User: The target is a response regulator receiver domain-containing protein from Ohtaekwangia koreensis: MNQSTRHSFGNKLNEYSLHTRPMDHKKKILIADDDEDVLLLLRKILHDNGFEVQCLRNANTIVDGMSEWPDLFILNKEMAVIDGIAICKYPKLHKVASNIPIVMISGVDCQQKAKAAGVDCFIEKPLDTTKLLEAINHCLFVPH

The starting design is a 72-residue minibinder: SLQEEVEEEIEARVEEALERGTSEERAFRKLFKALFSYAKEVANIPGVDKDRLDEAFDEAFDELRRRLERRR

In silico complex, binder last:
């Protein structure tokens, strides 16, 4: 009985994505990271896994007020101007966005500080695609 | 010191964001934009510790929220 450990990579996420989501509605993920190469990689990965993706190189659009909020944020902690910890506090204050799960990616272990700021899932770099997809699936489809 | 001057400038932006009658969301937006602009000004100044700057920004947002809650 080792099914949960044998293929924890994309198999479970793909199955979950197919069975639990409406066929006409893709979940929208917003990624904020000032590293263009990371944005291109993540856009490709998430698009191939059935998500609609929006990429931002900084948080100005989030703070300016979006006409359409995502279903999940991916925020890089290490950003040049204002870091991800400070940025995630804004959605927590916004009436509409406060319930949107936040996944934070970081090159250092700041999980406790991220949790205190309202981050729902924390992933330490280097980025593991399987762990990223598992975190996204958990945040989107498993109740708080 | 330079670090102290940076922290004083951050506090000034918190004060500027606390306009009377401003919603919590609008005050936060104003502070964010002010700090974003300030961060770009100081990004390349030798002696500015990026980690300390990030911590000061984080505290500024928390202080803004606390002050708005008290004003109610």
């Amino acid at each position: 009985m080792n099914q949960s450990t044998r293929h924890s990579f994309g198999n479970k996420l793909n199955e979950y994505s197919l069975h639990t989501r409406p066929m006409d509605h893709k979940k929208k993920i917003l990624i904020a990271d000032d590293d263009e190469d990371v944005l291109l990689l993540l856009r490709k990965i998430l698009h191939d896994n059935g998500f609609e993706v929006q990429c931002l190189r900084n948080a100005n659009t989030i703070v300016d007020g979006m006409s359409e909020w995502p279903d999940l944020f991916i925020l890089n902690k290490e950003m040049a101007v204002i870091d991800g910890i400070a940025i995630c506090k804004y959605p927590k204050l916004h009436k509409v966005a406060s319930n949107i799960p936040i996944v934070m990616i970081s090159g250092v272990d700041c999980q406790q500080k991220a949790k205190a700021a309202g981050v729902d899932c924390f992933i330490e770099k280097p980025l593991d695609t399987t762990k990223l997809l598992e975190a996204i699936n958990h945040c989107l489809f498993v109740p708080h | 010191s330079l670090q102290e001057e940076v922290e004083e400038e951050i506090e000034a932006r918190v004060e500027e964001a606390l306009e009377r009658g401003t919603s919590e969301e609008r005050a936060f937006r104003k502070l964010f934009k002010a700090l974003f602009s300030y961060a770009k000004e100081v990004a390349n100044i030798p002696g500015v510790d990026k980690d300390r700057l990030d911590e000061a920004f984080d505290e500024a947002f928390d202080e803004l929220r606390r002050r708005l809650e008290r004003r109610r």

Where do they meet?

Model: Binder helices 2 and 3 cover a hydrophobic patch that includes target V63, V81, I82, Y90 and L93, bordered by charged D64, D83 and K89. All structures and outcomes here are computed predictions, not measurements. Each step edits the parent sequence, the best binder so far.

User: Binder F28 touches target K89, Y90 and L93, and R65 touches L93. Would F28Y/R65D tighten or loosen the grip?

Model: Loosen it, by prediction. No reliable pose emerges, so the added hydroxyl and the charge reversal both remain suspects.

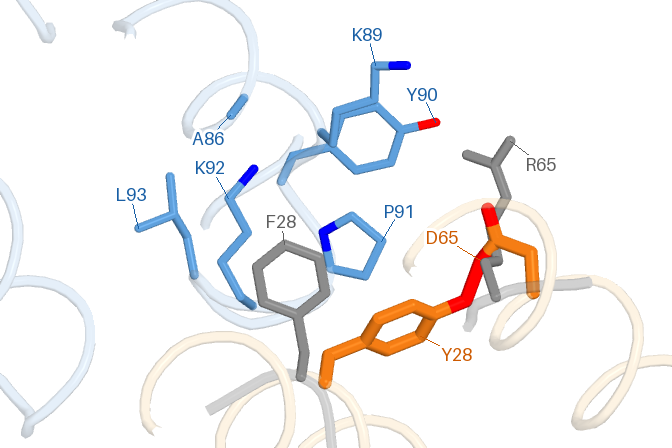
F28Y/R65D near target K89, Y90 and L93, with old side chains gray, new ones orange and target residues blue. In every panel, a dashed line is a polar contact in that particular model; the discussion ignores those that don't recur across predictions.

User: Binder E25 hydrogen-bonds to target Y90 and H94, F28 lies against Y90, and R29 bonds to V63's backbone. Does E25D/F28A/R29D damage the interface?

Model: No, predicted binding improves greatly, making this the parent sequence. D29 takes over the bonds to target Y90 and H94, D25 reaches K95's backbone, and A28 still touches Y90 and L93. Together, the shorter side chains may seat helix 2 better.

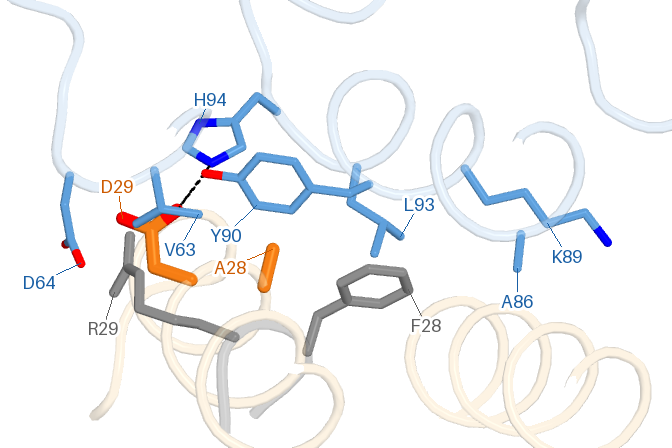
F28A/R29D near target V63, Y90, L93 and H94.

User: Binder F32 nestles among target A59, N60, V63, I87 and Y90; K40 touches V81, and F57 touches I82. How would you classify F32Y/K40P/F57I?

Model: Affinity-reducing, as modelled. Y32 bonds to target A59's backbone but leaves I87, while P40 and I57 keep their partners. Proline may also strain the helix.

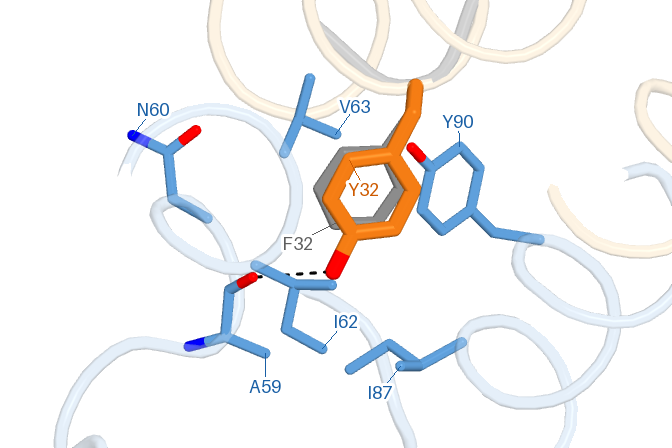
F32Y near target A59, I87 and Y90.

User: Binder A39 rests on target V81 and I82, and R65 on L93. Would A39L/R65M help or hurt?

Model: Hurt predicted binding badly. M65 keeps target L93, but L39 loses V81 and the binder shifts. Leucine may be too bulky for this close approach.

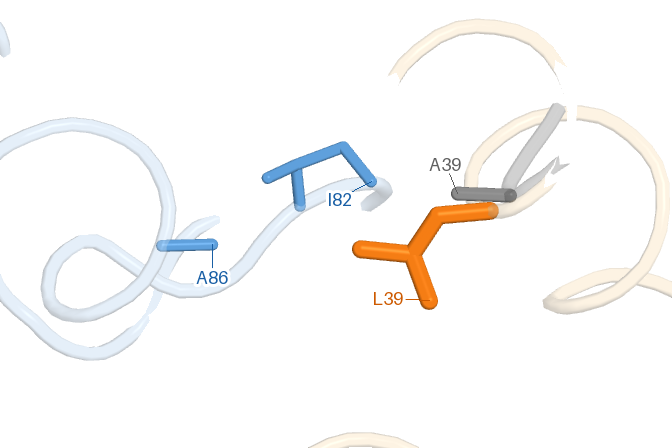
A39L near target I82 and A86, with the old binder overlaid on the new pose.

User: Binder K40 touches target V81, and D54 bonds to D83's backbone despite their like charges. What would you expect from K40T/D54K?

Model: Expect much weaker binding. T40 only grazes target V81, K54 loses the backbone bond, and binder K50 loses its bonds to target M79 and A80. Those losses may outweigh any relief of repulsion.

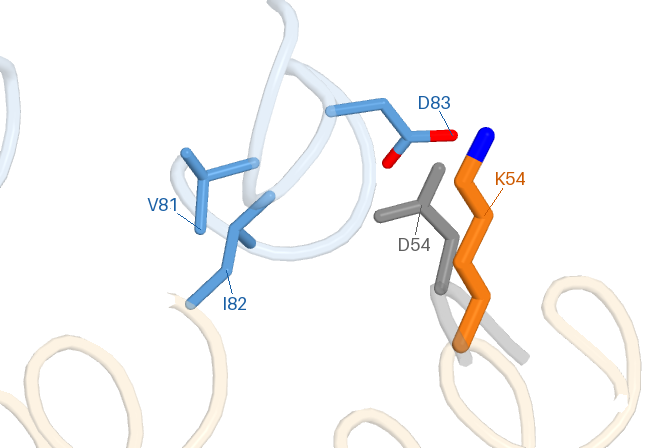
D54K near target V81, I82 and D83.

User: Binder A28 touches target Y90 and L93, and K40 touches V81. Does A28V/K40Q bind more strongly than the parent sequence?

Model: No, predicted binding weakens. Both positions keep their partners, but binder A39 leaves target V81 and binder F61 leaves A86, suggesting a subtly altered fit.

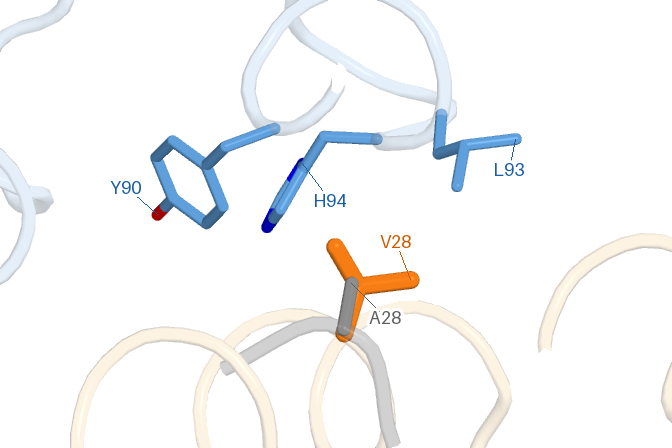
A28V near target Y90, L93 and H94.

User: Binder F32 contacts the pocket around target V63, and F57 contacts I82. Would F32L/F57H tighten or loosen the grip?

Model: Loosen it sharply, with no dependable pose predicted. Leucine may fill the pocket poorly, or polar histidine may not suit target I82.

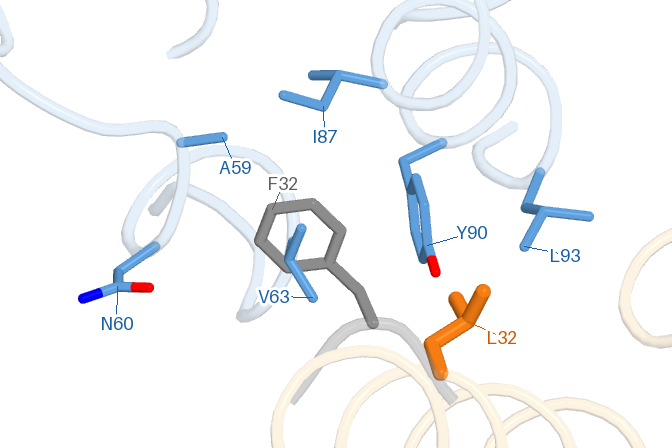
F32L near target V63, I87 and Y90.

User: Beside F32 in that pocket, binder K33 touches target V63 and forms a salt bridge with D64. Does F32M/K33R damage the interface?

Model: No, binding is predicted to benefit, and this becomes the parent sequence. M32 retains target N60, V63, I87 and Y90, while R33 preserves the bridge. Flexible methionine may fit better, or arginine may pair better with the acid.

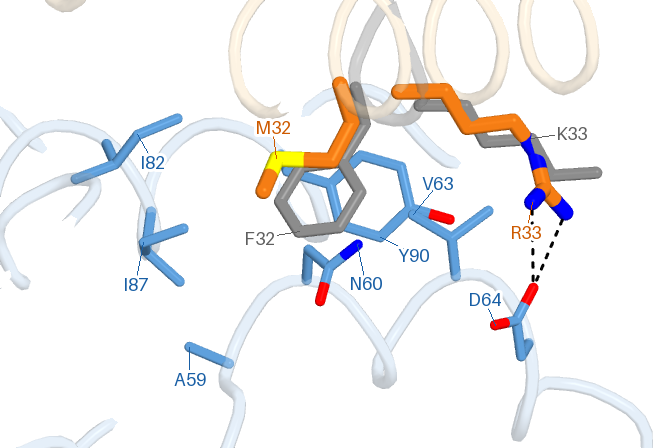
F32M/K33R near target V63, D64 and I87.

User: Binder K40 touches target V81, D54 bonds to D83, and F61 spans A86, K89, Y90 and L93. How would you classify K40A/D54E/F61Y?

Model: Strongly affinity-reducing, by prediction. Without a trustworthy pose, contacts cannot explain it, though burying tyrosine's hydroxyl could be costly.

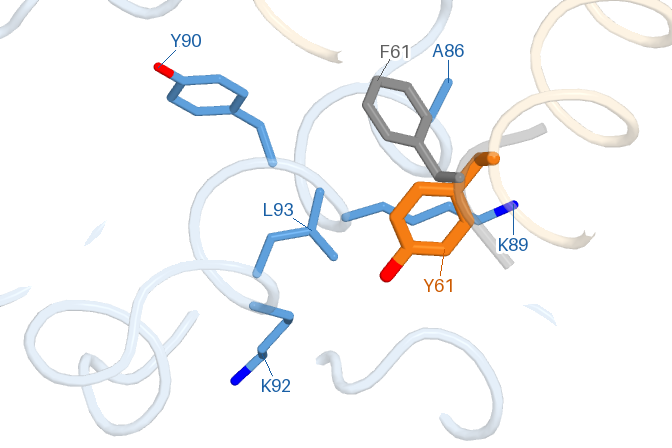
F61Y near target A86, K89, Y90 and L93.

User: Binder R33 pairs with target D64, while L35 brushes I82. Would R33L/L35F help or hurt?

Model: Hurt considerably, and the predicted placement becomes uncertain. Leucine cannot form the salt bridge, and phenylalanine may crowd the binder's own helices.

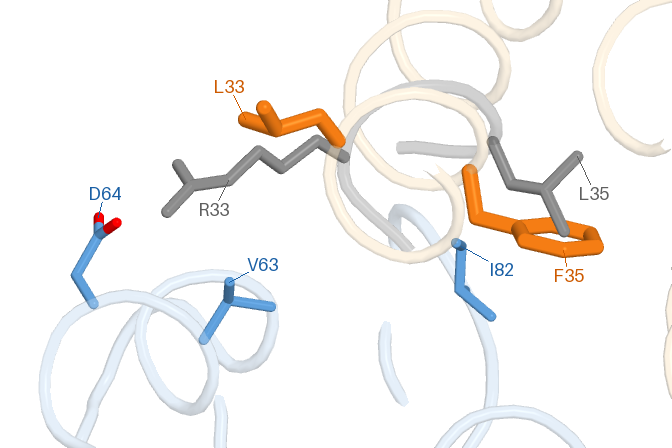
R33L/L35F overlaid on the earlier pose, near target V63, D64 and I82.

User: Binder D25 bonds to target H94 and K95, and D29 to Y90 and H94. What would you expect from D25E/D29P?

Model: Expect far weaker binding, with no convincing pose. Proline cannot make aspartate's hydrogen bonds and may distort helix 2.

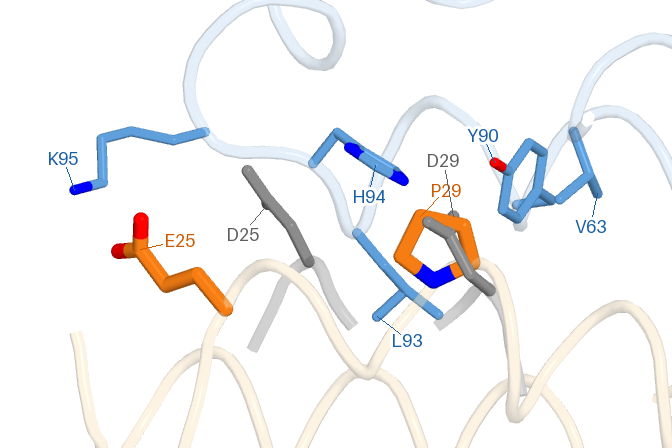
D25E/D29P overlaid on the earlier pose, near target Y90, H94 and K95.

User: Binder A43 has no steady partner, while D58 touches target A86 and pairs with K89. Does A43V/D58E strengthen binding?

Model: Yes, stronger binding is predicted, so this becomes the parent sequence. V43 skims target A80 and V81. E58, although near acidic D83, adds contact with I85 and moves its salt bridge to K113. Its longer reach may help, but neither edit is tested alone.

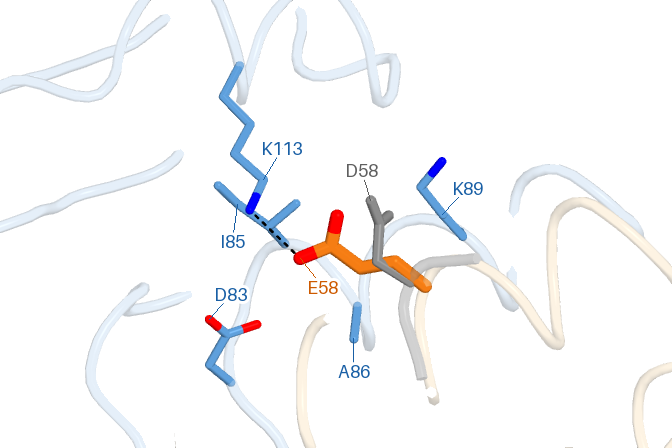
D58E near target I85, K89 and K113.

User: Binder L35 grazes target I82, and F61 lies across A86, K89, Y90 and L93. Would L35Y/F61R tighten or loosen the grip?

Model: Loosen it greatly, in a prediction with no settled pose. Arginine probably suits that largely hydrophobic surface poorly, and tyrosine adds bulk.

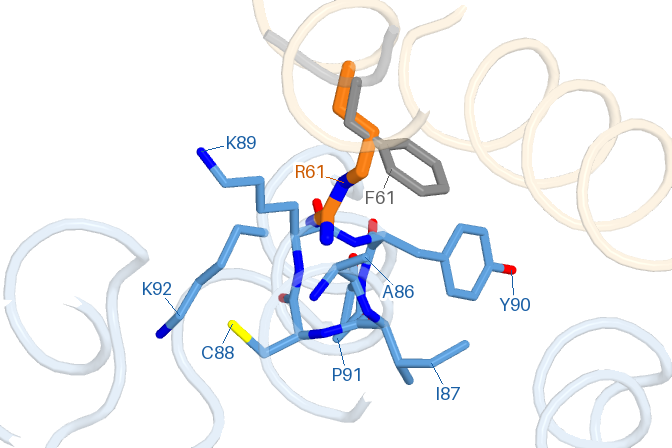
F61R overlaid on the earlier pose, near target A86, K89 and Y90.

User: Binder K40 leans on target V81, and E58 pairs with K113. Does K40I/E58Q damage the interface?

Model: Yes, modelled binding suffers severely, leaving the pose unclear. Neutral glutamine cannot keep the salt bridge, and branched isoleucine may fit awkwardly.

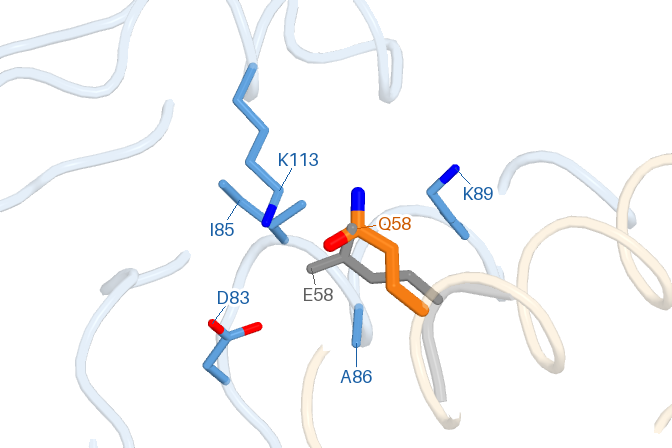
E58Q overlaid on the earlier pose, near target K89 and K113.

User: Binder D25 bonds to target H94 and K95, and A39 touches V81 and I82. How would you classify D25E/A39S?

Model: About neutral, by prediction, so the parent sequence stays. E25 touches target H94 but loses both bonds, while S39 trades contact with I82 for a bond to V81's backbone. These may cancel out. It also suggests proline is the larger problem in D25E/D29P.

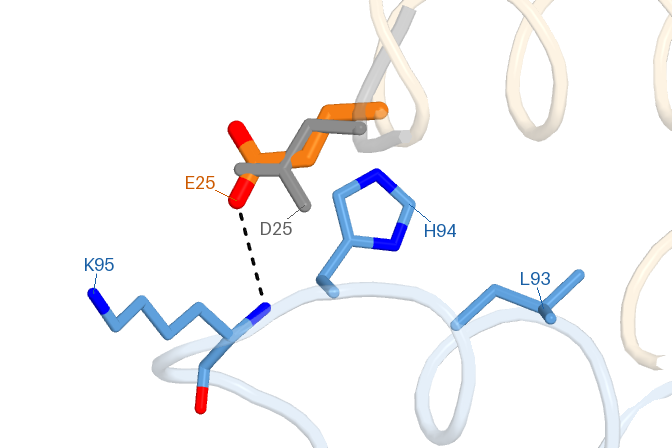
D25E near target H94 and K95.

User: Binder Q3 has no steady contact, F36 covers target N58, N60, V81 and I82, and A39 touches the last two. Would Q3M/F36N/A39S help or hurt?

Model: Neither, really, as modelled, so it is not kept. M3 finds no partner, N36 hydrogen-bonds to target N60, and S39 to V81's backbone. Polar bonds may offset the lost aromatic packing.

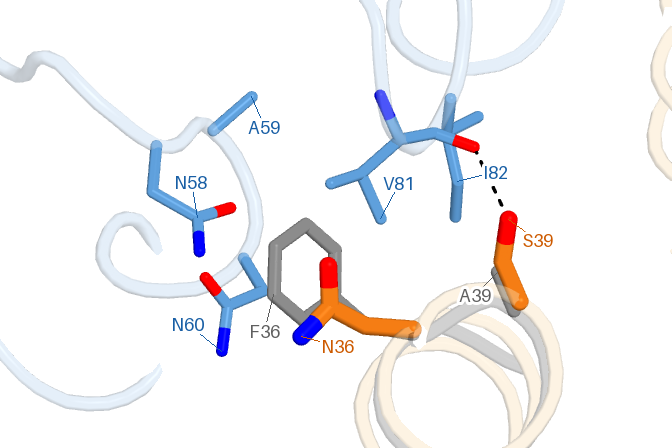
F36N/A39S near target N60, V81 and I82.

User: Binder K50 bonds to the backbone of target M79 and A80, and F61 covers the patch around Y90. What would you expect from K50L/F61K?

Model: Expect a large loss of binding, with no reliable placement. Leucine's side chain cannot donate those bonds, and lysine puts charge on a hydrophobic patch. Either could be responsible.

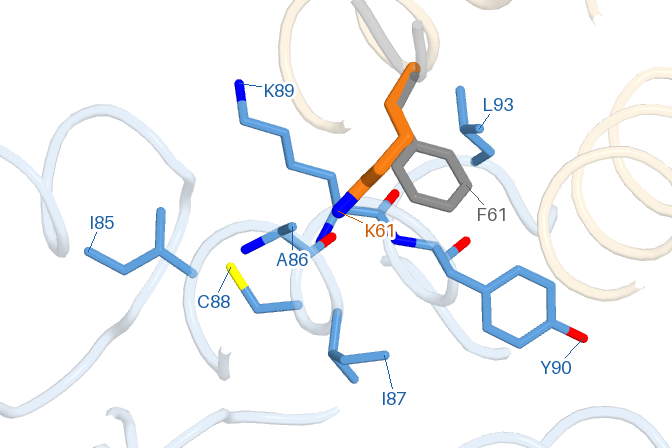
F61K overlaid on the earlier pose, near target A86, K89 and Y90.

User: Binder R33 pairs with target D64, and D54 bonds to D83's backbone. Does R33M/D54N strengthen binding?

Model: No, predicted binding roughly matches the parent sequence, which stays. M33 touches target V63 without the bridge, N54 keeps the backbone bond without the repulsion, and binder K50 loses its bond to M79. Gains and losses may balance.

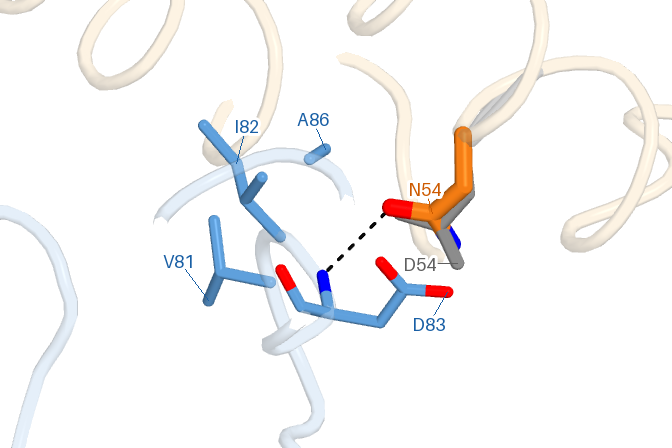
D54N near target I82 and D83.

User: Which design is best overall?

Model: The one carrying E25D/F28A/R29D/F32M/K33R/A43V/D58E, predicted to bind far better than the start: SLQEEVEEEIEARVEEALERGTSEDRAADKLMRALFSYAKEVVNIPGVDKDRLDEAFEEAFDELRRRLERRR

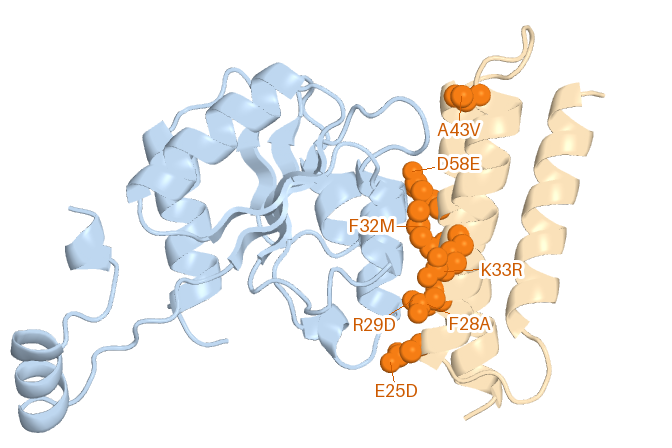
The final complex, with the target pale blue, the binder pale orange and side chains changed from the start as orange spheres.

User: What does this target want from a binder?

Model: On binder helix 2, the predictions favor small A28 against target Y90 and L93, short acids at 25 and 29 bonding around Y90, H94 and K95, and methionine at 32 against V63 and I87. Binder position 33 suits a long side chain, and 39 a small one.

On helix 3, they favor K50 and an aspartate or asparagine at 54 bonding to the target's M79–D83 loop backbone, E58 reaching target K113, and phenylalanines at 57 and 61 covering hydrophobic surface. Some trades are tolerated, such as asparagine at binder 36 alongside serine at 39.

The predictions discourage proline in helix 2, extra bulk at binder 28, 35 or 39, and charge or a hydroxyl at 61. Every variant replacing binder K40 also fares worse. Because the edits all come in groups, each single-position preference remains an inference.